Side-chain replacements in a nanobody against a Sphingopyxis Ig-like domain

Target, an Ig-like domain-containing protein from Sphingopyxis sp. KK2: ELVVTQTDEAGNESDPTPAIAPDLTAPDAPTADVDDATGTIVTGTGEPGATITVYAPDGETVLGSGTVQPDGSYSVTIPAQTNGEELVVTQTDEAGNESDPTPTIAP

Starting nanobody: EVQLVESGGGVVQPGGSLRLSCVASRILVSLIMMAWYRQTPGNQRDWLATITARARTRYADSVKGRFTVSRDNAKNTVYLQMNSLRPEDTALYYCRDFLFGYWGQGTLVTVSS

The predicted pose of the binder on its target:
């Protein structure tokens, strides 16, 4: 029987299994803001170690990617986006689970 | 201005199926990412599924295997096929574009015995 529990970052959970089940849970959606002046930098917070991907509105064209730092912050440089359209930001954990999309408005 | 119009909601028994439609105007659903969300009273809208310009799809864990997003480019319409419905699927269902972030008015789905 698989027991599903929440575990804090310190690993204080008394889990009956010594091996952790594969991480099938996507991380939470990251926060995201685009710099107002240039449209070239997306910043925010996410799960440390996750990969941030910034997409164009088509959900396909990758504008940039980066890694969430140990303090939970990230900064991704992208080509200038100044047309007032949304960007789509996701984070993907090391197990490959991609978060819900976070829209953010480019200037 | 973009308009998104959802339809196809209704009352269905547990285990039943519904197909929702989202007809878009002033944008081409084939060129942008579109998504379905749902909302229960007092809560934020929860993401359910996306379909990208190249028709790649992704699903929230809570609906994966039961819901399918698709589209008909000629009708400029995105669909959500909902199977094996459960009472917890009762919600107002919205579509959203990811170009400018417009929402439809929502279509109500009620799953009750």
């Amino acid at each position: 029987e698989l027991v599903v529990t929440q575990t804090d970052e310190a690993g204080n959970e008394s889990d009956p299994t010594p091996a952790i089940a594969p991480d099938l849970t996507a991380p939470d959606a990251p926060t995201a803001d685009v710099d107002d002046a240039t449209g070239t930098i997306v910043t925010g917070t996410g799960e440390p170690g996750a990969t941030i991907t910034v997409y164009a509105p088509d959900g396909e064209t990758v504008l940039g990617s980066g890694t969430v730092q140990p303090d939970g912050s990230y900064s991704v440089t992208i080509p200038a986006q100044t047309n007032g359209e949304e960007l789509v930001v996701t984070q993907t954990d090391e197990a490959g689970n991609e978060s819900d999309p976070t829209p953010t408005i480019a200037p | 201005e973009v308009q998104l119009v959802e339809s196809g909601g209704g009352v269905v028994q547990p285990g039943g199926s519904l197909r929702l439609s989202c007809v878009a105007s002033r944008i081409l659903v084939s060129l942008i990412m579109m998504a379905w969300y749902r909302q229960t009273p007092g809560n934020q809208r929860d993401w359910l599924a996306t379909i990208t310009a190249r028709a790649r799809t992704r699903y929230a864990d809570s609906v994966k295997g039961r819901f399918t997003v698709s589209r008909d480019n000629a009708k400029n319409t995105v669909y959500l096929q909902m199977n094996s419905l459960r009472p917890e699927d009762t919600a107002l269902y919205y579509c959203r574009d990811f170009l400018f972030g417009y929402w439809g008015q929502g279509t109500l789905v009620t799953v009750s015995s």

The site on the target combines strand residues Glu86, Val88 and Pro103 with loop residues Pro57 to Glu60, Gly84, Glu85 and Glu98 to Pro101. It offers both acidic and nonpolar side chains.

All structures and binding effects here come from prediction, and none is measured. Each mutant is compared with the template, the best design so far. Numbering is sequential along each chain, not an antibody scheme, and residues belong to the nanobody unless assigned to the target.

1. What happens with isoleucine in place of Ala53 in CDR2 and tyrosine in place of Phe98 in CDR3? Result: Predicted affinity falls sharply. In the template, Ala53 rests against target Asp58 with a backbone hydrogen bond, and Phe98 covers target Val88, Pro101 and Pro103. The mutant has no reliable pose. Extra bulk at 53 or a hydroxyl beside that nonpolar patch could be responsible.

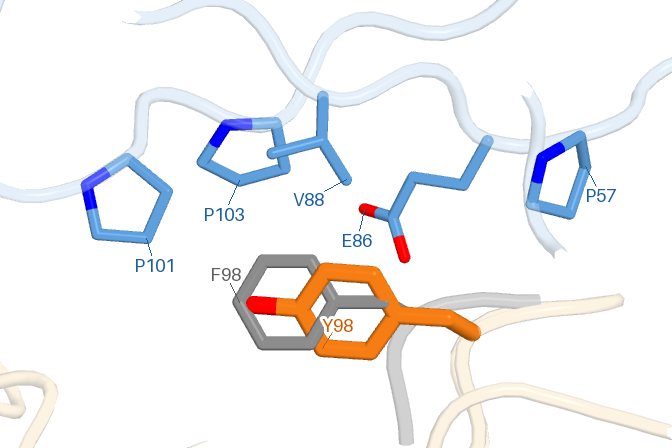
Tyrosine in place of Phe98 near target Val88, Pro101 and Pro103, with the old side chain gray, the new one orange and target residues blue. Here and below, any dashes link polar atoms that lie close in one sampled model; the discussion ignores those that don't recur across predictions.

2. How does the design fare with threonine in place of Arg58 in CDR2 and phenylalanine in place of Leu99 in CDR3? Result: It is expected to be a much weaker binder, and its placement is uncertain. Arg58 forms a salt bridge with target Glu98 and hydrogen bonds to the backbone of target Glu98 and Ser99. Threonine lacks that reach and charge. Leu99 lies against target Pro57 and Glu85, where a rigid ring may fit poorly.

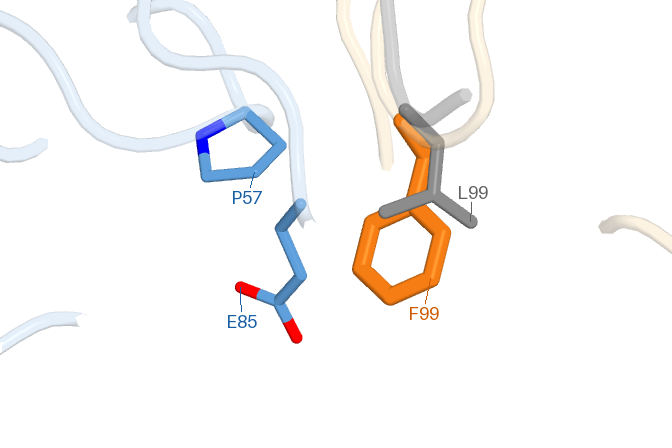
Phenylalanine in place of Leu99, with target Pro57 and Glu85.

3. What about serine in place of Arg58 and arginine in place of Phe98? Result: The predicted effect is strongly negative, with no dependable pose. Serine cannot supply the salt bridge to target Glu98, while the new arginine brings charge to the valine and proline patch. An acidic target need not welcome positive charge everywhere.

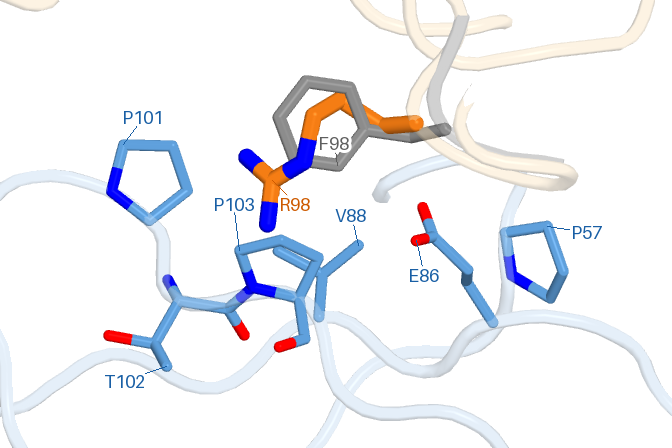
Arginine in place of Phe98, overlaid on the template pose, with target Glu86, Val88, Pro101 and Pro103.

4. What follows from proline in place of Ile32 in CDR1 and methionine in place of Phe98? Result: The pair is computed to be highly unfavorable, and the binding mode is unresolved. Ile32 only grazes target Pro57 and Asp58, but proline could distort the backbone beside Met33, which hydrogen bonds to target Pro57. Methionine keeps position 98 nonpolar but gives up its flat ring.

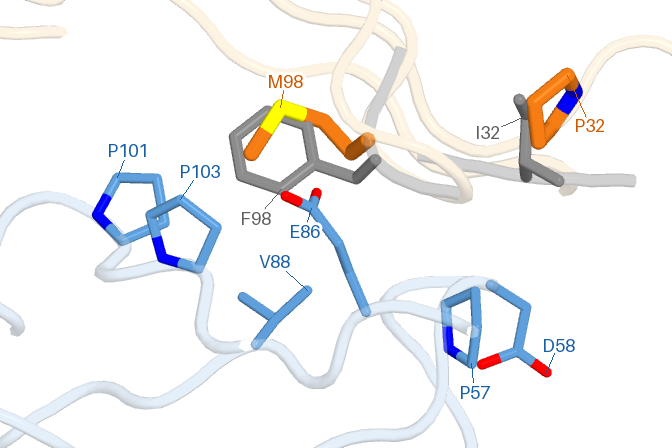
Methionine in place of Phe98 and proline in place of Ile32, overlaid on the template pose, with target Pro57, Asp58, Val88 and Pro101.

5. What does asparagine do in place of both Ile32 and CDR2's Thr52? Result: Predicted affinity falls steeply, and no convincing complex emerges. Thr52 fits against target Gly59 and Glu60 and hydrogen bonds to the latter. Asparagine can also donate a hydrogen bond, but its geometry differs, and at 32 it removes a hydrophobic side chain.

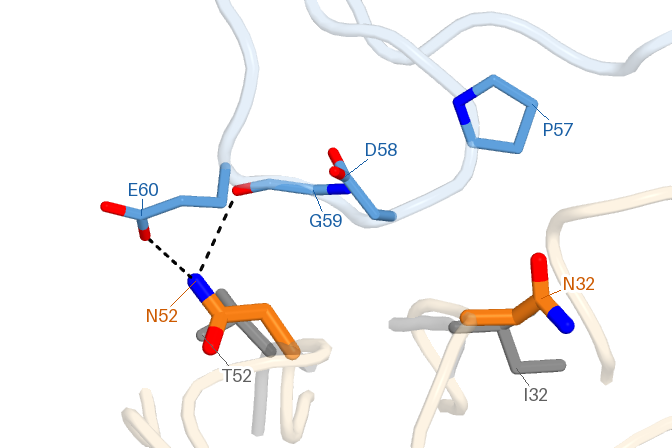
Asparagines in place of Thr52 and Ile32, with target Pro57, Asp58, Gly59 and Glu60.

6. How do lysine in place of Ile32 and threonine in place of Ala53 perform? Result: A far weaker binder is expected, without a trustworthy pose. Lysine might complement target Asp58, but any benefit is hidden here. Threonine, branched like isoleucine, may disturb the close backbone pairing of position 53 with that aspartate.

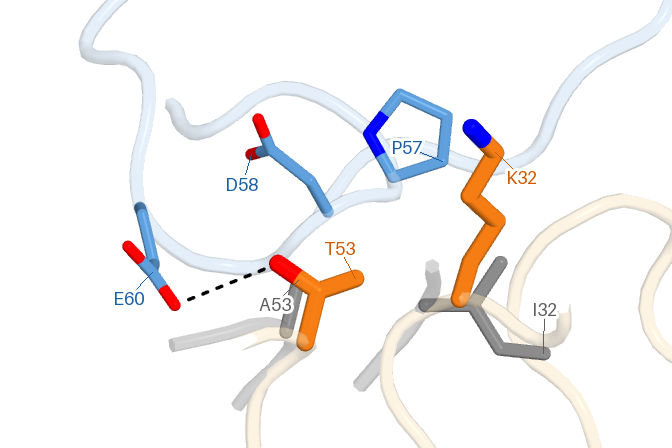
Threonine in place of Ala53 and lysine in place of Ile32, with target Pro57, Asp58 and Glu60.

7. What comes of glutamine in place of Arg56 in CDR2 and histidine in place of Phe98? Result: The predicted effect is large and negative. Arg56 has a salt bridge to target Glu60 and a hydrogen bond to the backbone of target Gly59, whereas glutamine merely brushes that glutamate. Histidine keeps target Val88 and Pro103 and hydrogen bonds to target Glu86, but both it and Met33 lose target Pro101. Arg58 also loses its hydrogen bonds to the target backbone. Arg54 gains a salt bridge and a backbone hydrogen bond to target Glu60, apparently too little to compensate.

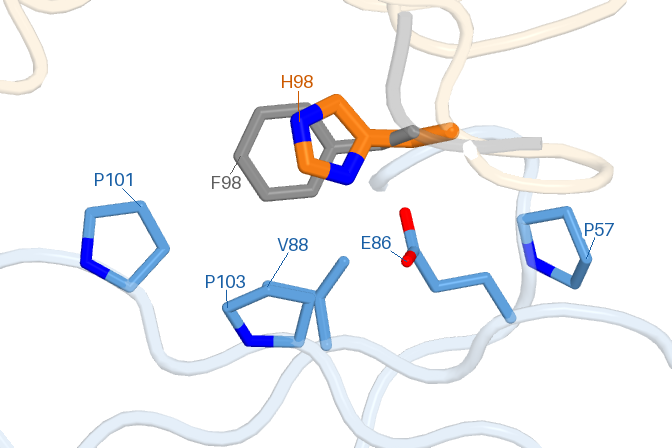
Histidine in place of Phe98, with target Glu86, Val88, Pro101 and Pro103.

8. What is the effect of isoleucine in place of Met33 in CDR1 and leucine in place of Phe100 in CDR3? Result: Predicted affinity falls a long way, and the pose becomes uncertain. Met33 reaches across target Gly59, Val88 and Pro101, a span that shorter, branched isoleucine may not cover. Leucine also removes the ring lying against target Glu85.

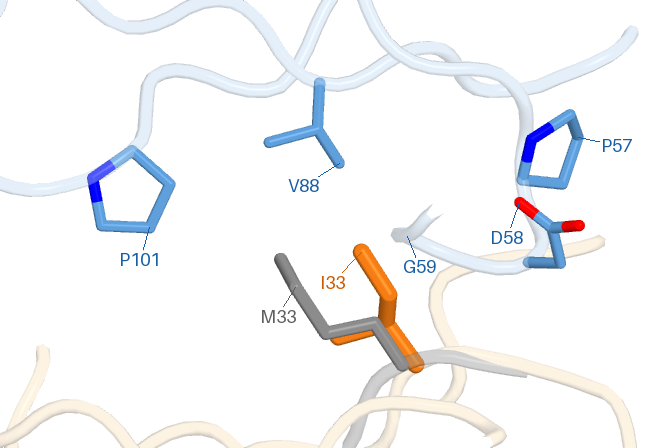
Isoleucine in place of Met33, with target Pro57, Gly59, Val88 and Pro101.

9. What about valine in place of Leu31 in CDR1 and lysine in place of Arg56? Result: This mutant is expected to be a weaker binder. Valine, like leucine, scarcely meets target Asp58. Lysine keeps the positive charge but holds no stable target contact, suggesting that arginine's reach and guanidinium group matter at target Glu60. Arg54 gains a backbone hydrogen bond to that glutamate, while Phe100 leaves target Glu85.

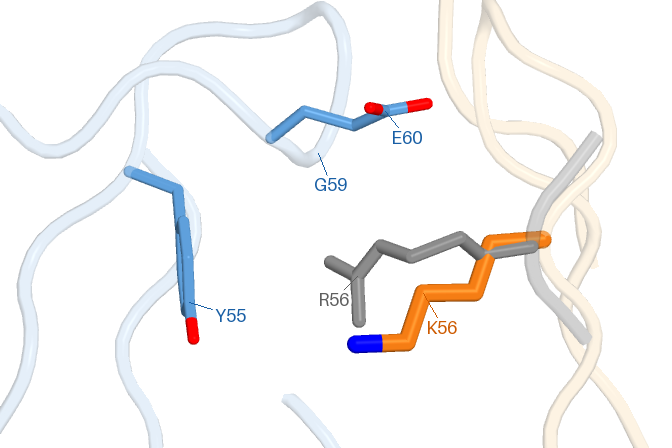
Lysine in place of Arg56, with target Tyr55, Gly59 and Glu60.

10. What happens with valine in place of Ile32 and tyrosine in place of Phe100? Result: Predicted affinity rises, and this mutant becomes the template. Valine skims target Pro57 and Asp58 as isoleucine does, and tyrosine keeps a ring against target Glu85. A hydroxyl may suit those polar surroundings, but the contacts neither explain the gain nor show which replacement supplies it.

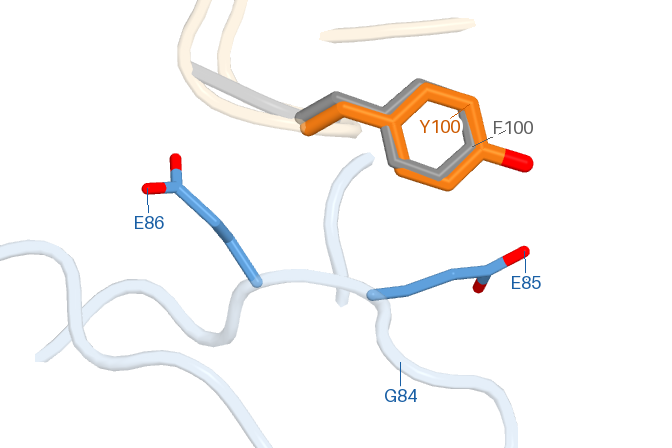
Tyrosine in place of Phe100, with target Gly84, Glu85 and Glu86.

11. How does the new template respond to serine in place of Thr52 and tyrosine in place of Phe98? Result: The combination is computed to be very unfavorable, with no reliable pose. Serine retains a hydroxyl for target Glu60 but loses a methyl group that may aid packing. Tyrosine again adds polarity beside target Val88 and the prolines, so the two effects cannot be separated.

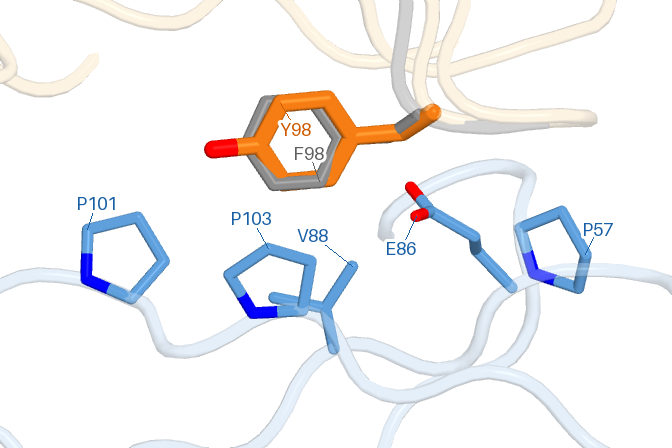
Tyrosine in place of Phe98, with target Glu86, Val88, Pro101 and Pro103.

12. What results from tryptophan in place of Met33 and phenylalanine in place of Leu99? Result: Predicted affinity falls heavily, and the nanobody cannot be placed with confidence. Both original residues make backbone hydrogen bonds, Met33 to target Pro57 and Leu99 to target Glu86. Bulkier rings could hold the chains too far apart for these bonds.

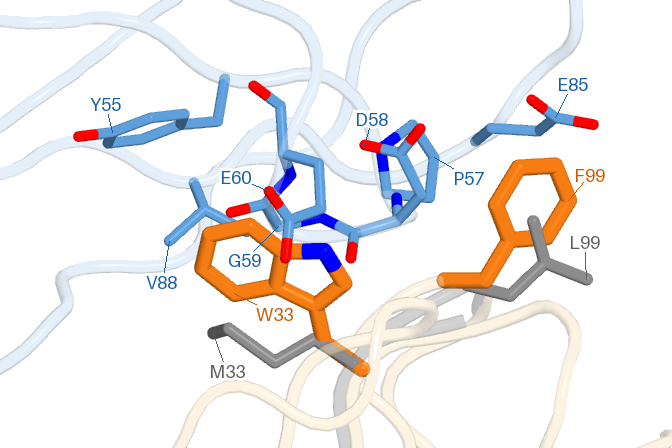
Tryptophan in place of Met33 and phenylalanine in place of Leu99, overlaid on the template pose, with target Pro57, Gly59, Glu85 and Val88.

13. And tyrosine in place of Arg58 with methionine in place of Leu99? Result: A much weaker binder is expected, its pose unsettled. Tyrosine is large and can hydrogen bond, but cannot form the salt bridge with target Glu98. Methionine stays hydrophobic, though it may not reproduce leucine's fit against target Pro57 and Glu85.

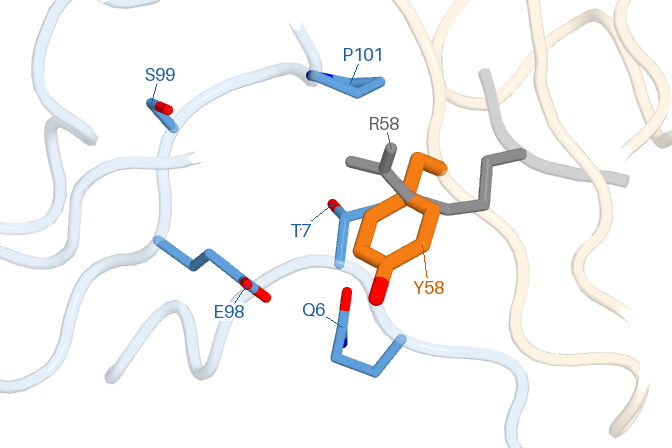
Tyrosine in place of Arg58, with target Glu98, Ser99 and Pro101.

14. What do asparagine in place of Arg58 and arginine in place of Tyr100 bring? Result: The predicted effect is severely negative, with no credible pose. Short, neutral asparagine is unlikely to hold target Glu98 and Ser99 as Arg58 does. Arginine at 100 trades the ring against target Glu85 for a possible charge pair, which does not rescue this mutant.

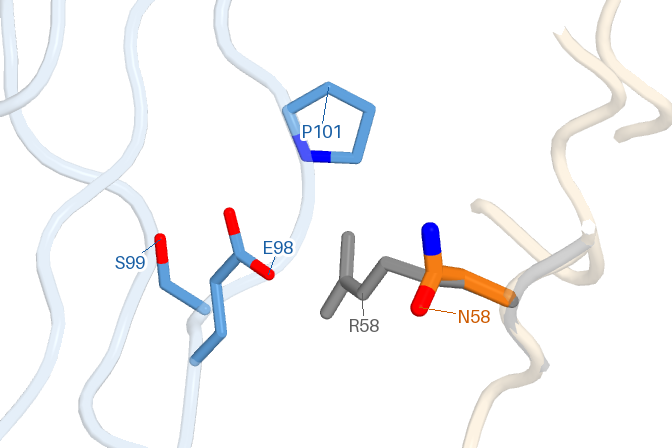
Asparagine in place of Arg58, overlaid on the template pose, with target Glu98, Ser99 and Pro101.

15. How do threonine in place of Arg56 and tyrosine in place of Phe98 fare? Result: Predicted affinity falls greatly. The pose shifts, and the salt bridge from position 56 to target Glu60 gives way to a hydrogen bond. Tyrosine keeps target Val88 and Pro103, but both it and Met33 lose target Pro101, while Arg58 stops packing against target Glu98. The resemblance to mutant 7, altered at the same positions, suggests that these contacts depend on one another.

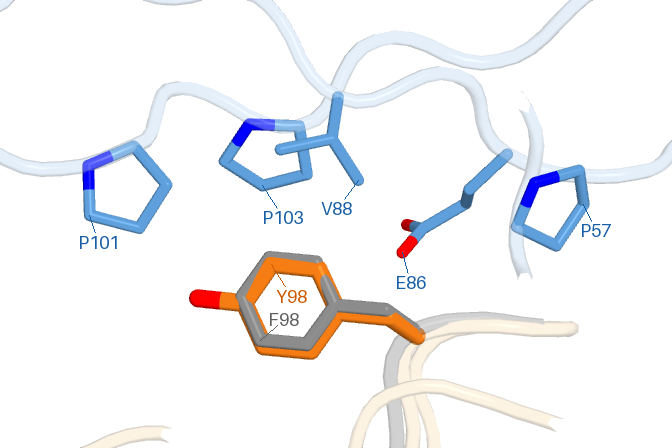
Tyrosine in place of Phe98, with target Val88, Pro101 and Pro103.

16. What if tyrosine stands in place of both Phe98 and Leu99? Result: The change is computed to be strongly unfavorable, and the binding mode is unclear. These neighbors together cover target Pro57, Glu85, Val88, Pro101 and Pro103. Making both larger and more polar may spoil the fit of CDR3.

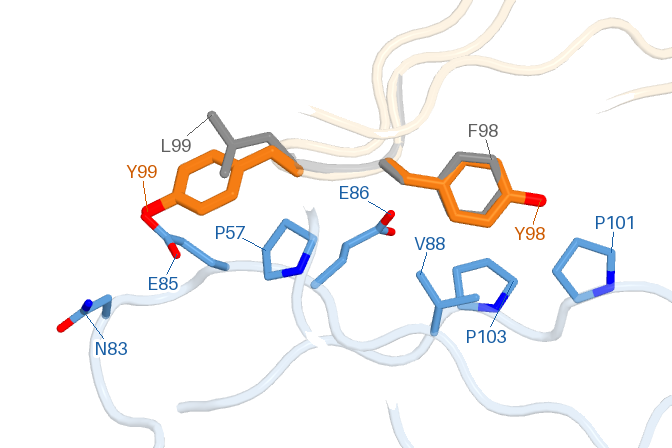
Tyrosines in place of Phe98 and Leu99, overlaid on the template pose, with target Pro57, Glu85, Val88, Pro101 and Pro103.

17. What about glycine in place of Ala53 and tyrosine in place of Phe98? Result: This is expected to be a far weaker binder, with no dependable pose. Glycine removes the methyl group beside target Asp58 and may loosen the loop. Tyrosine at 98 has now accompanied large predicted losses with several different partners, making it a likely contributor.

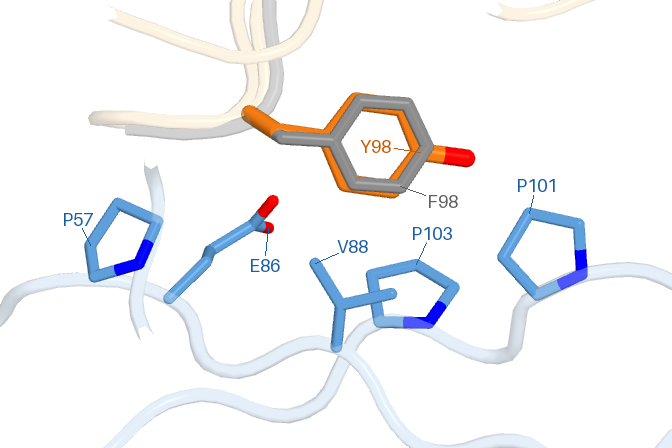
Tyrosine in place of Phe98, with target Pro57, Val88, Pro101 and Pro103.

18. What happens with isoleucine in place of Arg54 in CDR2 and glutamate in place of Asp97 in CDR3? Result: The predicted effect is positive, and both replacements are kept. In the template, Arg54 leans on target Glu60 without a salt bridge, and isoleucine preserves that packing, so charge seems dispensable here. Glu97, like Asp97, only grazes target Glu86, and Tyr100 loses its packing on target Glu85. The contacts leave the gain unexplained.

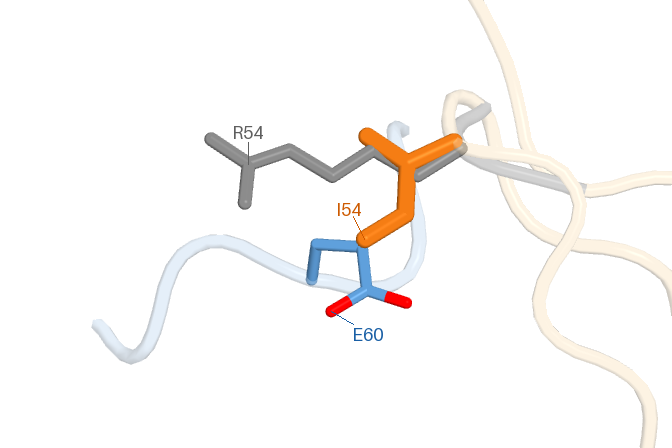
Isoleucine in place of Arg54, with target Glu60.

The best design overall is mutant 18, which carries Val32, Ile54, Glu97 and Tyr100. It has a confidently modelled interface and is expected to be a stronger binder than the starting nanobody.

Final sequence: EVQLVESGGGVVQPGGSLRLSCVASRILVSLVMMAWYRQTPGNQRDWLATITAIARTRYADSVKGRFTVSRDNAKNTVYLQMNSLRPEDTALYYCREFLYGYWGQGTLVTVSS

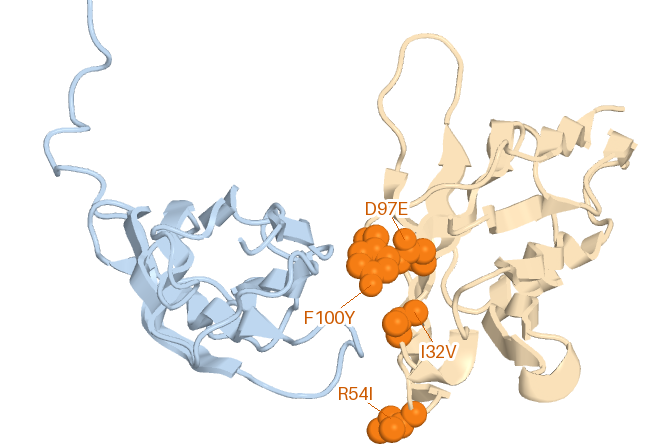
The final complex, with the target pale blue, the nanobody pale orange and side chains that differ from the start as orange spheres.

What does this target want from a binder? Every mutant changes two residues, so preferences at single positions are inferences. The predictions favor nonpolar cover for target Val88, Pro101 and Pro103, supplied by slender Met33 and aromatic Phe98, with framework Trp47 against target Asp100 and Pro101. Around that patch, they favor arginines at 56, 58 and 96, paired with target Glu60, Glu98 and Glu86 respectively. Trp47 and Arg96 are never varied, so their support comes from contacts alone.

The predictions also favor threonine at 52 for its hydrogen bond to target Glu60, and alanine at 53 and leucine at 99 where the backbones meet. They argue against replacing Arg56 or Arg58, even with lysine at 56, against polar or flexible substitutes for Phe98, and against added bulk at 33, 53 or 99. The predicted gains come at the margins, from valine at 32 with tyrosine at 100 and from isoleucine at 54 with glutamate at 97, while the central side chains stay in place.